Substitutions in a nanobody against a clostridial DUF192 protein

The target is a DUF192 domain-containing protein from Clostridia, possibly a single domain of it: MKVTNLANGKTVAEKVSVAKSFLKRAKGLLFSPPLKENRGLWIEPCNAVHTFFMSYDIDVIFLSENCEVLHIIESMKPWKISKIVPESKAVLELPAGTAKRIPINIGDRFRLLSEDEQTN

The starting nanobody, numbered sequentially like the target: QVQLQESGGGLVQAGGSLRLSCAASGRTSGLFFMGWFRQAPGKEREFVATVVLSVDITVYADFVKGRFTLSRDNAKNMVYLQMNSLKPEDTAVYYCGAAPGGGYFGTVDSYLYWGQGTQVTVSS

Predicted starting complex, target first:
């Protein structure tokens, strides 16, 4: 799945893995190497995250049902826990620094291109 | 396999207090979260509070506003929800939920094991 920021037309991530099943969501980024540039993890449904037992920073983007950015945690350190973000329906986890580089701002809308997410 | 048993529900007047208990049994050594959700008639099950068992950190829903306190027994397999200053809108079935892991805790889809629920009714 490819994700673009409609506010500026820039690609947020080229290859976003999607976690919707319990097992994929329970795994998350645990036991994974740090996300490579242009990769991400989309978690749905999700309205809160923690980073206990992680060893690297991530950017965390909270999104509404309409893919509008509700909240951003830039460079979330290991061993942290987020608040509950009301109305968040999904979270996009990105390499640390991505939100500043693109940039990504609260109120931006994302476009999802499911080329890697086929109807099975 | 984990089994969860809630207790402590009942009828109480507005402004009153109740203490809910949840006992976990079975293969509990892998549990990472234990927490409480509630479901009012005609509504979806909503997050109330959870504890991250390994670090003993609690998280509360905003509507709690300091009225509820989640705590644990020394046994580590018991969680309690002390509910004070109860309001009629707190009327719901309260469910204990538990999960073996994951980075996500605020939605029902993050929890693998559930109790059968305990009714809390707050009269005006």
């Amino acid at each position: 799945m490819k994700v673009t920021n409609l506010a500026n037309g820039k690609t947020v991530a080229e290859k976003v893995s999607v976690a919707k099943s319990f097992l994929k969501r329970a795994k998350g980024l645990l036991f994974s190497p740090p996300l490579k540039e242009n990769r991400g993890l989309w978690i749905e449904p999700c309205n809160a995250v923690h980073t206990f037992f992680m060893s690297y920073d991530i950017d965390v983007i909270f999104l509404s049902e309409n893919c509008e950015v509700l909240h951003i945690i830039e460079s979330m350190k290991p061993w942290k826990i987020s608040k509950i973000v009301p109305e968040s329906k999904a979270v996009l986890e990105l390499p640390a620094g991505t939100a500043k580089r693109i940039p990504i701002n609260i109120g931006d809308r994302f476009r999802l291109l499911s080329e890697d997410e086929q109807t099975n | 396999q984990v089994q969860l048993q809630e207790s402590g529900g009942g009828l109480v007047q507005a402004g009153g207090s109740l203490r809910l208990s949840c006992a976990a049994s079975g293969r509990t050594s892998g549990l990472f979260f234990m927490g409480w959700f509630r479901q009012a008639p005609g509504k979806e099950r909503e997050f109330v509070a959870t504890v991250v068992l390994s670090v003993d950190i609690t998280v509360y829903a905003d509507f709690v506003k300091g009225r509820f306190t989640l705590s644990r027994d020394n046994a580590k397999n018991m969680v309690y929800l002390q509910m004070n200053s109860l309001k009629p809108e707190d009327t719901a079935v309260y469910y204990c939920g538990a999960a073996p892991g994951g980075g996500y805790f605020g939605t029902v889809d993050s929890y693998l094991y559930w109790g059968q629920g305990t009714q809390v009714t707050v009269s005006s």

Every structure and outcome here comes from computational prediction, not from laboratory measurement.

Trial 1. G101I + S110P is predicted to bind far more weakly than the starting design, which remains the running best. In the binder's CDR3, Gly101 only grazes target Ala26, and Ser110 hydrogen-bonds to target Arg25. The variant has no reliable modelled pose. Both substitutions restrict the backbone and may distort the loop, but their effects cannot be separated.

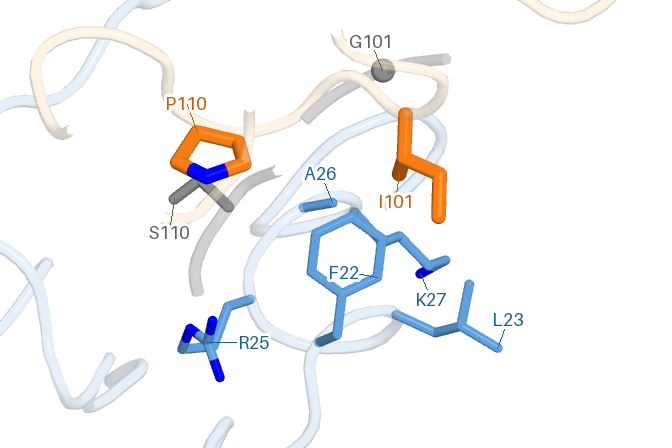
G101I + S110P near target Phe22, Arg25 and Ala26, with old side chains gray, new ones orange and target residues blue. Each close-up shows one of several predicted models, with close polar atoms joined by dashes; the discussion ignores those that don't recur across predictions.

Trial 2. V59I + G106A is predicted to improve binding and becomes the running best. In CDR2, the larger Ile59 keeps valine's contact with target Ile81. In CDR3, Ala106 gives up glycine's backbone hydrogen bond to target Asn47 and rests against target Ile84. Binder Val55 also shifts from target Phe52 to Phe53 and Trp79, while binder Gly103 trades a backbone bond with target His50 for one with Ala26. Extra nonpolar surface against the target's isoleucines may explain the gain, though neither substitution is tested alone.

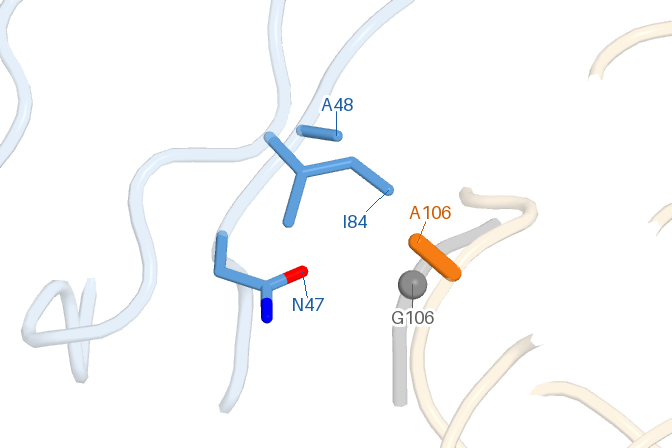
G106A beside target Asn47, Ala48 and Ile84.

Trial 3. Y111K is predicted to impair binding severely and is dropped. Tyr111 in CDR3 only brushes target Phe22, so its target contacts do not explain why the complex becomes uncertain. The ring may instead support the binder's own loop.

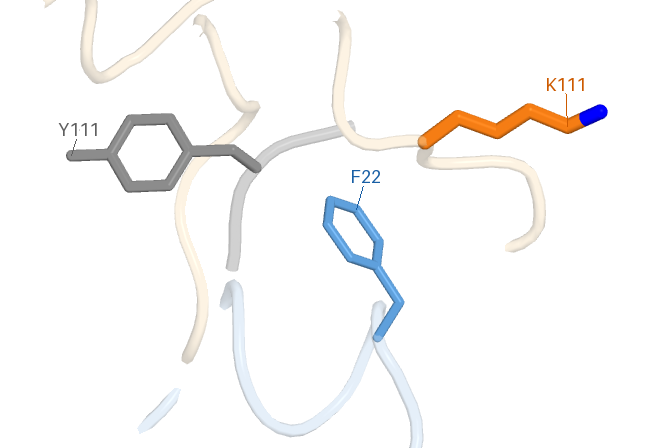
Y111K overlaid on the earlier design's pose, near target Phe22.

Trial 4. F105V is a much poorer predicted binder, so Phe105 stays. This CDR3 ring lies against target Ala48, Val49, His50 and Ile81, and with valine the model finds no dependable arrangement. Valine is hydrophobic too, but is probably too short to span that surface.

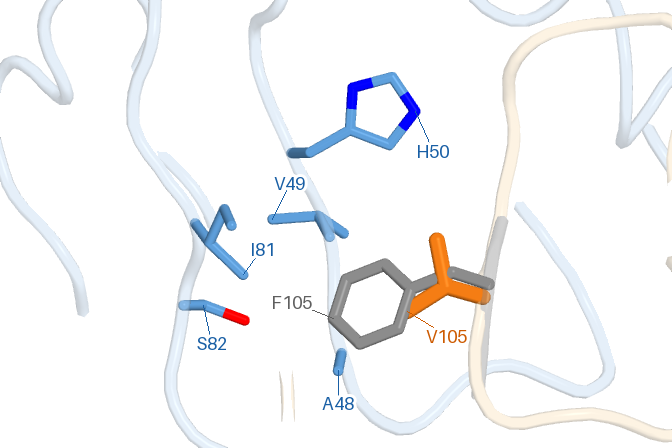
F105V among target Ala48, Val49, His50 and Ile81.

Trial 5. F105Y is predicted to diminish binding sharply and is set aside. Tyrosine keeps the ring that meets target Ala48, Val49, His50 and Ile81, yet the pose becomes unreliable. An aromatic ring alone seems insufficient: the added hydroxyl may be crowded or lack a polar partner.

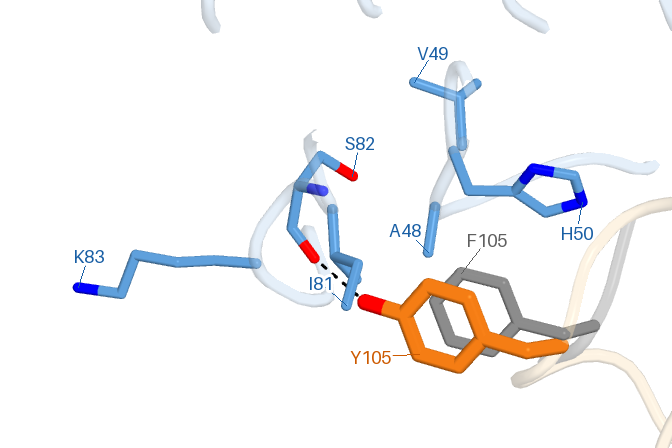
F105Y with target Ala48, Val49, His50 and Ile81.

Trial 6. S110Q leaves predicted binding about the same, and the running best is unchanged. Serine's hydrogen bond to target Arg25 gives way to glancing contacts with Phe22 and Arg25. Binder Phe33 gains contact with target His50, and the backbone bonds of binder Gly103 rearrange. Either serine's bond contributes little or these shifts offset its loss.

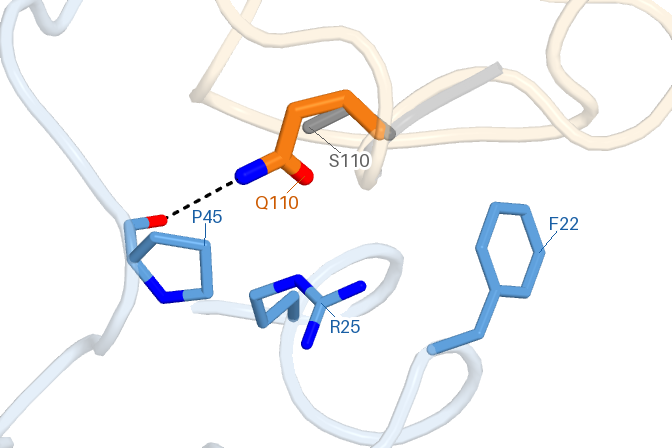
S110Q near target Phe22, Arg25 and Pro45.

Trial 7. With I59G + F105W, the nanobody is predicted to bind much more weakly, and neither substitution is kept. Binder Ile59 and Phe105 both contact target Ile81. Glycine removes one side chain while tryptophan enlarges the other, and no trustworthy pose results. This trial alone cannot apportion the loss.

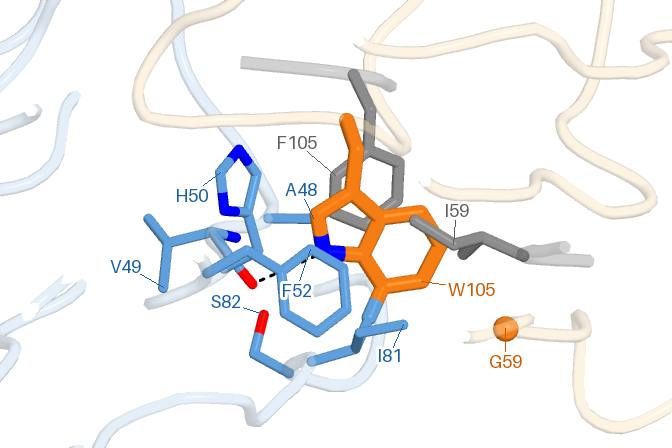
I59G + F105W near target Val49, His50, Phe52 and Ile81.

Trial 8. F33K + V55F is predicted to impair binding greatly and is discarded. Phe33 in CDR1 lies at the fringe of target His50, while Val55 in CDR2 sits against target Phe53 and Trp79. The variant cannot be placed with confidence. Lysine may disturb the binder's own packing, or phenylalanine may be too bulky between the target's rings.

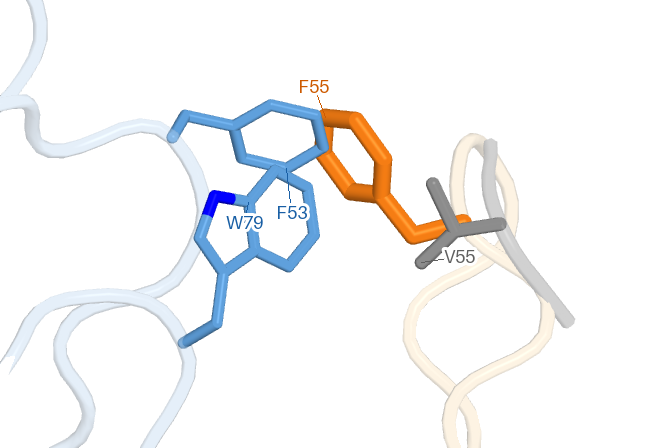
V55F overlaid on the earlier design's pose, beside target Phe53 and Trp79.

Trial 9. F105W by itself is a far poorer predicted binder, and the running best stands. Even with binder Ile59 intact, the complex is uncertain, so tryptophan could account for the result of trial 7. With smaller, more polar and larger replacements all faring badly, the site formed by target Ala48, Val49, His50 and Ile81 appears closely matched to phenylalanine.

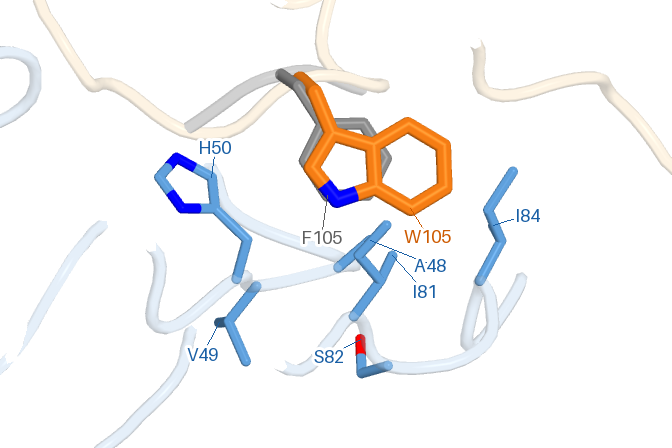
F105W against target Ala48, Val49, His50 and Ile81.

Trial 10. Y104I + F105S is predicted to diminish binding drastically and is not carried forward. Binder Tyr104 contacts target Arg25, Gly28, Ile43, Cys46 and Val49 and hydrogen-bonds to Glu93, while Phe105 covers the adjoining patch. Without the two rings, no credible pose emerges. The sensitivity of position 105 leaves isoleucine's share of the loss unclear.

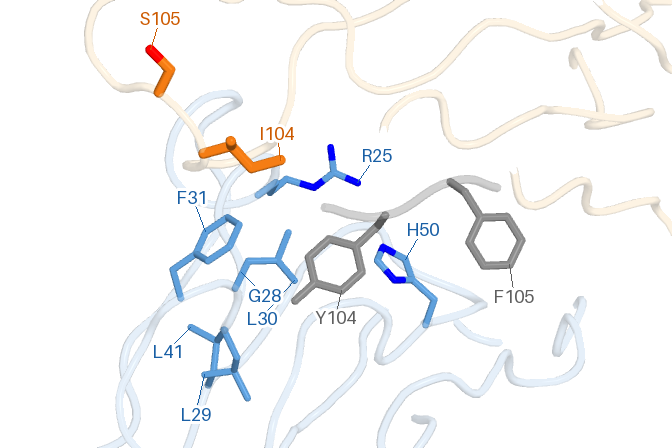
Y104I + F105S overlaid on the earlier design's pose, near target Arg25, Gly28 and His50.

Trial 11. Y104M + D109Q is predicted to bind far more weakly, so both original CDR3 residues stay. Methionine cannot reproduce tyrosine's flat ring or its hydrogen bond to target Glu93. Asp109 touches target Pro45 and bonds to Arg25 through a backbone interaction that glutamine could in principle retain. Losing tyrosine is therefore the likelier cause of the unsettled pose, though it is not isolated here.

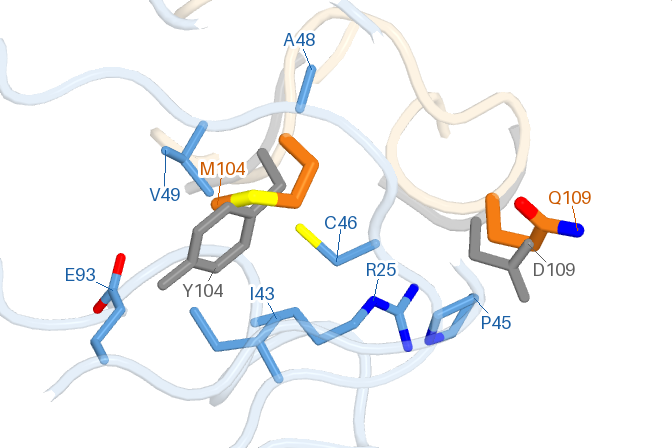
Y104M + D109Q among target Arg25, Ile43, Pro45, Val49 and Glu93.

Trial 12. F105W + S110N is a much poorer predicted binder and is dropped. The substitutions replace the binder's ring beside target Val49 and Ile81 and the serine bonded to target Arg25, leaving the binding mode in doubt. Tryptophan alone is as damaging, so little can be learned about asparagine.

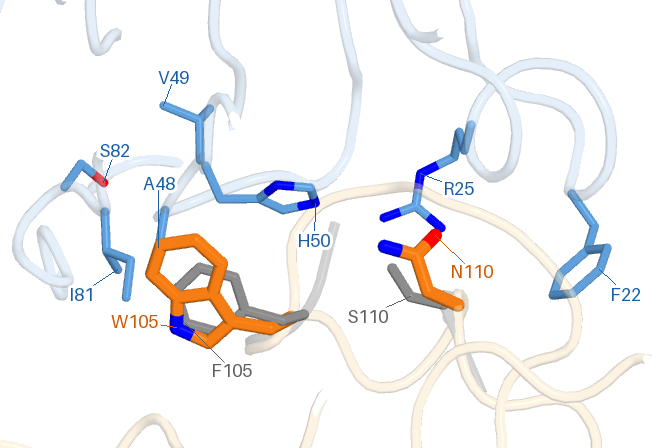
F105W + S110N overlaid on the earlier design's pose, with target Arg25, Val49, His50 and Ile81.

Trial 13. I59Y + D109K is predicted to impair binding heavily, and the running best holds. Tyrosine adds bulk where binder Ile59 meets target Ile81. Lysine brings positive charge to a position that contacts target Pro45 and the positively charged Arg25. Crowding or repulsion could each explain the lack of a reliable pose.

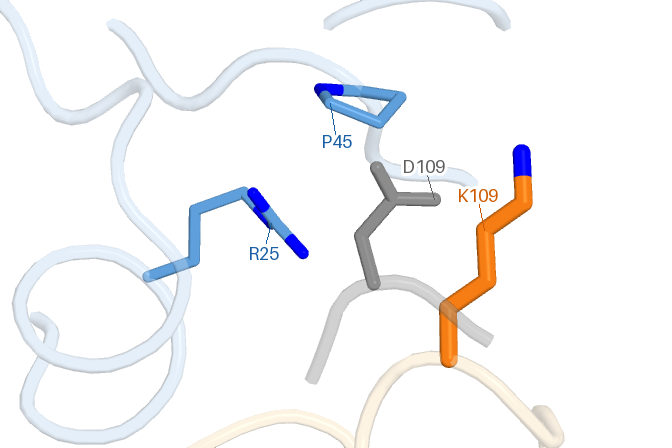
D109K beside target Arg25 and Pro45.

Trial 14. S54T + P100G is predicted to diminish binding greatly and is not kept. Ser54 in CDR2 has only marginal contact with target Phe53, whereas Pro100 in CDR3 lies against target Phe22. The variant's placement is uncertain. Glycine removes proline's nonpolar ring and loosens the backbone, a plausible cost, but threonine may also contribute.

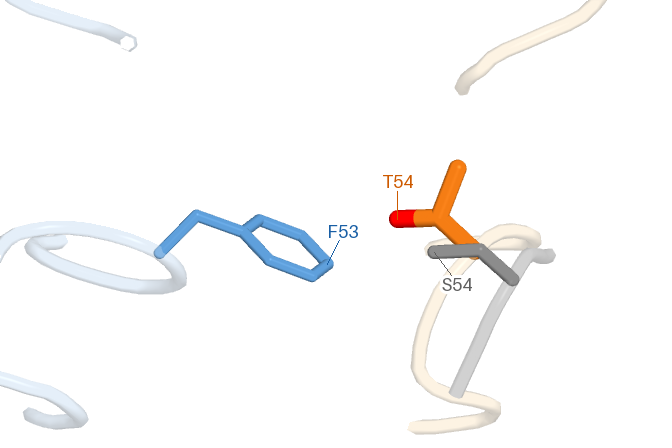
S54T overlaid on the earlier design's pose, near target Phe53.

Trial 15. S54T + T107R is predicted to bind much more weakly and is also left behind. Thr107 in CDR3 hydrogen-bonds to target Arg25 and touches Cys46. A long, positive arginine may crowd that spot or repel Arg25, and the model settles on no dependable pose. Since S54T appears in both this trial and the previous one, it cannot be cleared despite its slight contact with target Phe53.

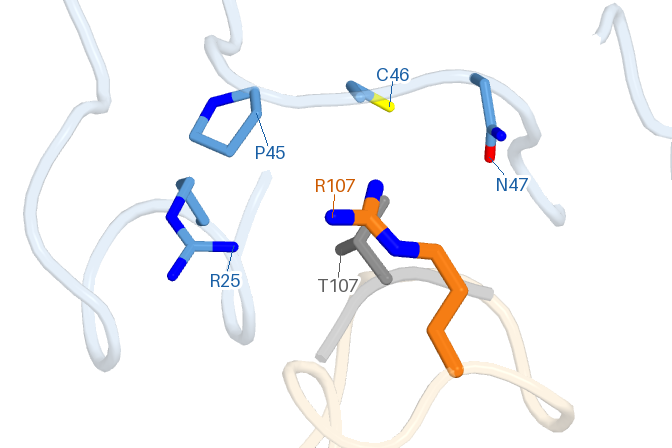
T107R near target Arg25, Pro45, Cys46 and Asn47.

Trial 16. S110D is predicted to boost binding and becomes the running best, joining V59I + G106A. Serine's hydrogen bond to target Arg25 is replaced by a salt bridge, while binder Thr107 loses contact with target Cys46. Binder Phe33 and Gly103 shift as they do with the neutral glutamine of trial 6, which brings no predicted gain. That comparison points to aspartate's negative charge as the useful feature.

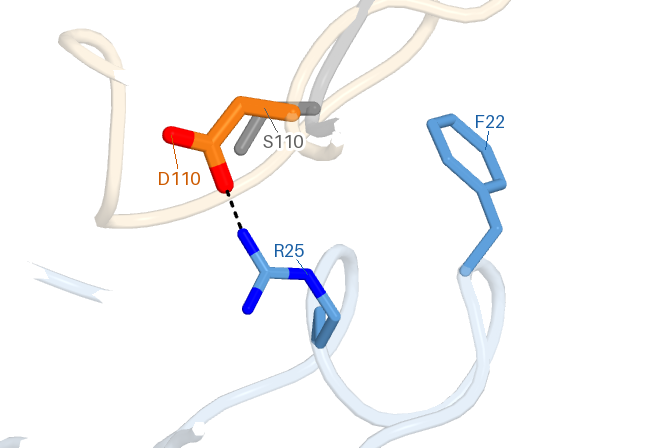
S110D with target Phe22 and Arg25.

Trial 17. Y104I alone is a far poorer predicted binder than the new running best, so Tyr104 stays. Tyrosine contacts target Arg25, Gly28, Ile43, Cys46 and Val49 and reaches Glu93 with its hydroxyl. With the shorter, purely nonpolar isoleucine, the complex is no longer confidently modelled. The site probably needs a ring, a polar tip or both, which also fits the methionine result.

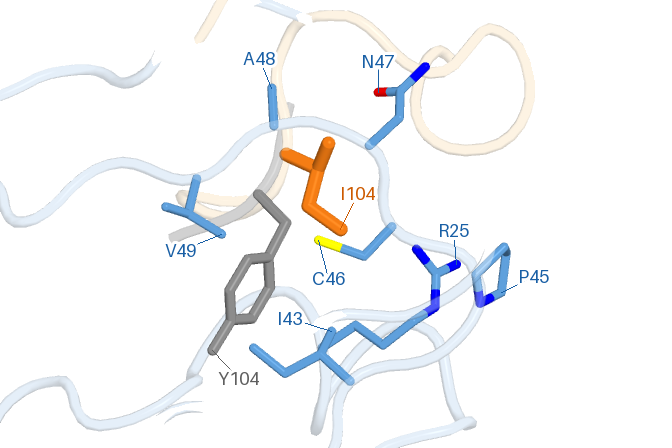
Y104I among target Arg25, Ile43, Cys46 and Val49.

Trial 18. G103R + D109A is predicted to bind more tightly and becomes the running best. In CDR3, Arg103 keeps glycine's backbone hydrogen bond to target His50. It adds a hydrogen bond to that residue's backbone, contacts with His50 and Met54, and a salt bridge with target Glu93. Ala109 still touches target Pro45, although binder Thr107 loses its bond to Arg25 and binder Tyr104 its contact with Gly28. Arginine's new interactions are the likely source of the gain, but the two substitutions are not tested separately.

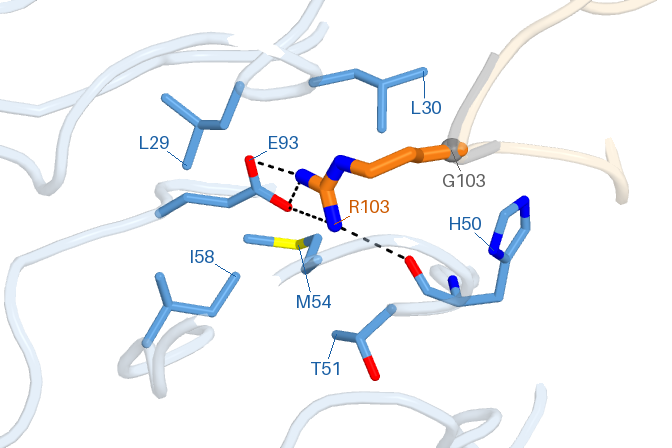
G103R near target His50, Met54 and Glu93.

The overall best design carries V59I + G103R + G106A + D109A + S110D. It is a far better predicted binder than the starting nanobody, and its interface is modelled with confidence.

Final sequence: QVQLQESGGGLVQAGGSLRLSCAASGRTSGLFFMGWFRQAPGKEREFVATVVLSVDITIYADFVKGRFTLSRDNAKNMVYLQMNSLKPEDTAVYYCGAAPGGRYFATVADYLYWGQGTQVTVSS

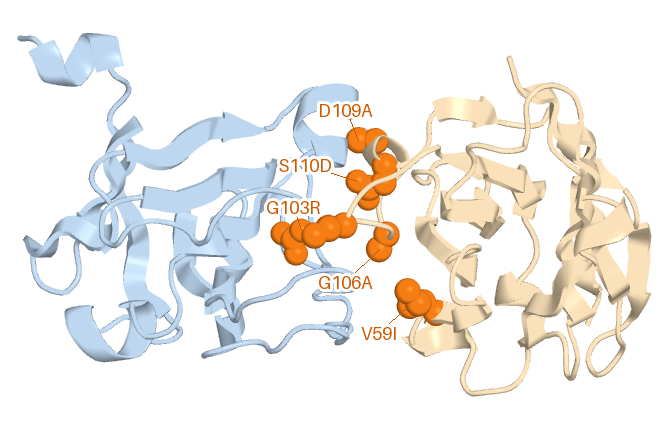
The final complex, with the target pale blue, the binder pale orange and side chains that differ from the start shown as orange spheres.

For this target, the predictions favor a CDR3 built around two aromatic residues. Binder Tyr104 lies among target Arg25, Ile43, Cys46 and Val49 and bonds to Glu93, while binder Phe105 fits against Ala48, Val49, His50 and Ile81. Complementary charges flank this pair: aspartate at binder position 110 for target Arg25 and, with less direct evidence, arginine at position 103 for target Glu93.

Around that core, the best design places modest nonpolar side chains on the target: Ile59 on Ile81, Ala106 on Ile84, Ala109 on Pro45, Val55 on Phe53 and Trp79, and Pro100 on Phe22. Binder Phe32, Val52 and Ile57 help cover the target's His50, Phe52 and Phe53, though they are never varied.

The predictions argue most clearly against replacing binder Tyr104 or Phe105, even with a close relative in the case of Phe105, and against lysine in place of Tyr111, despite its slight target contact. Positive charge at binder positions 107 and 109, large rings at 55 and 59, and backbone-altering substitutions at 100, 101 and 110 also look unfavorable, though each is seen only alongside another change.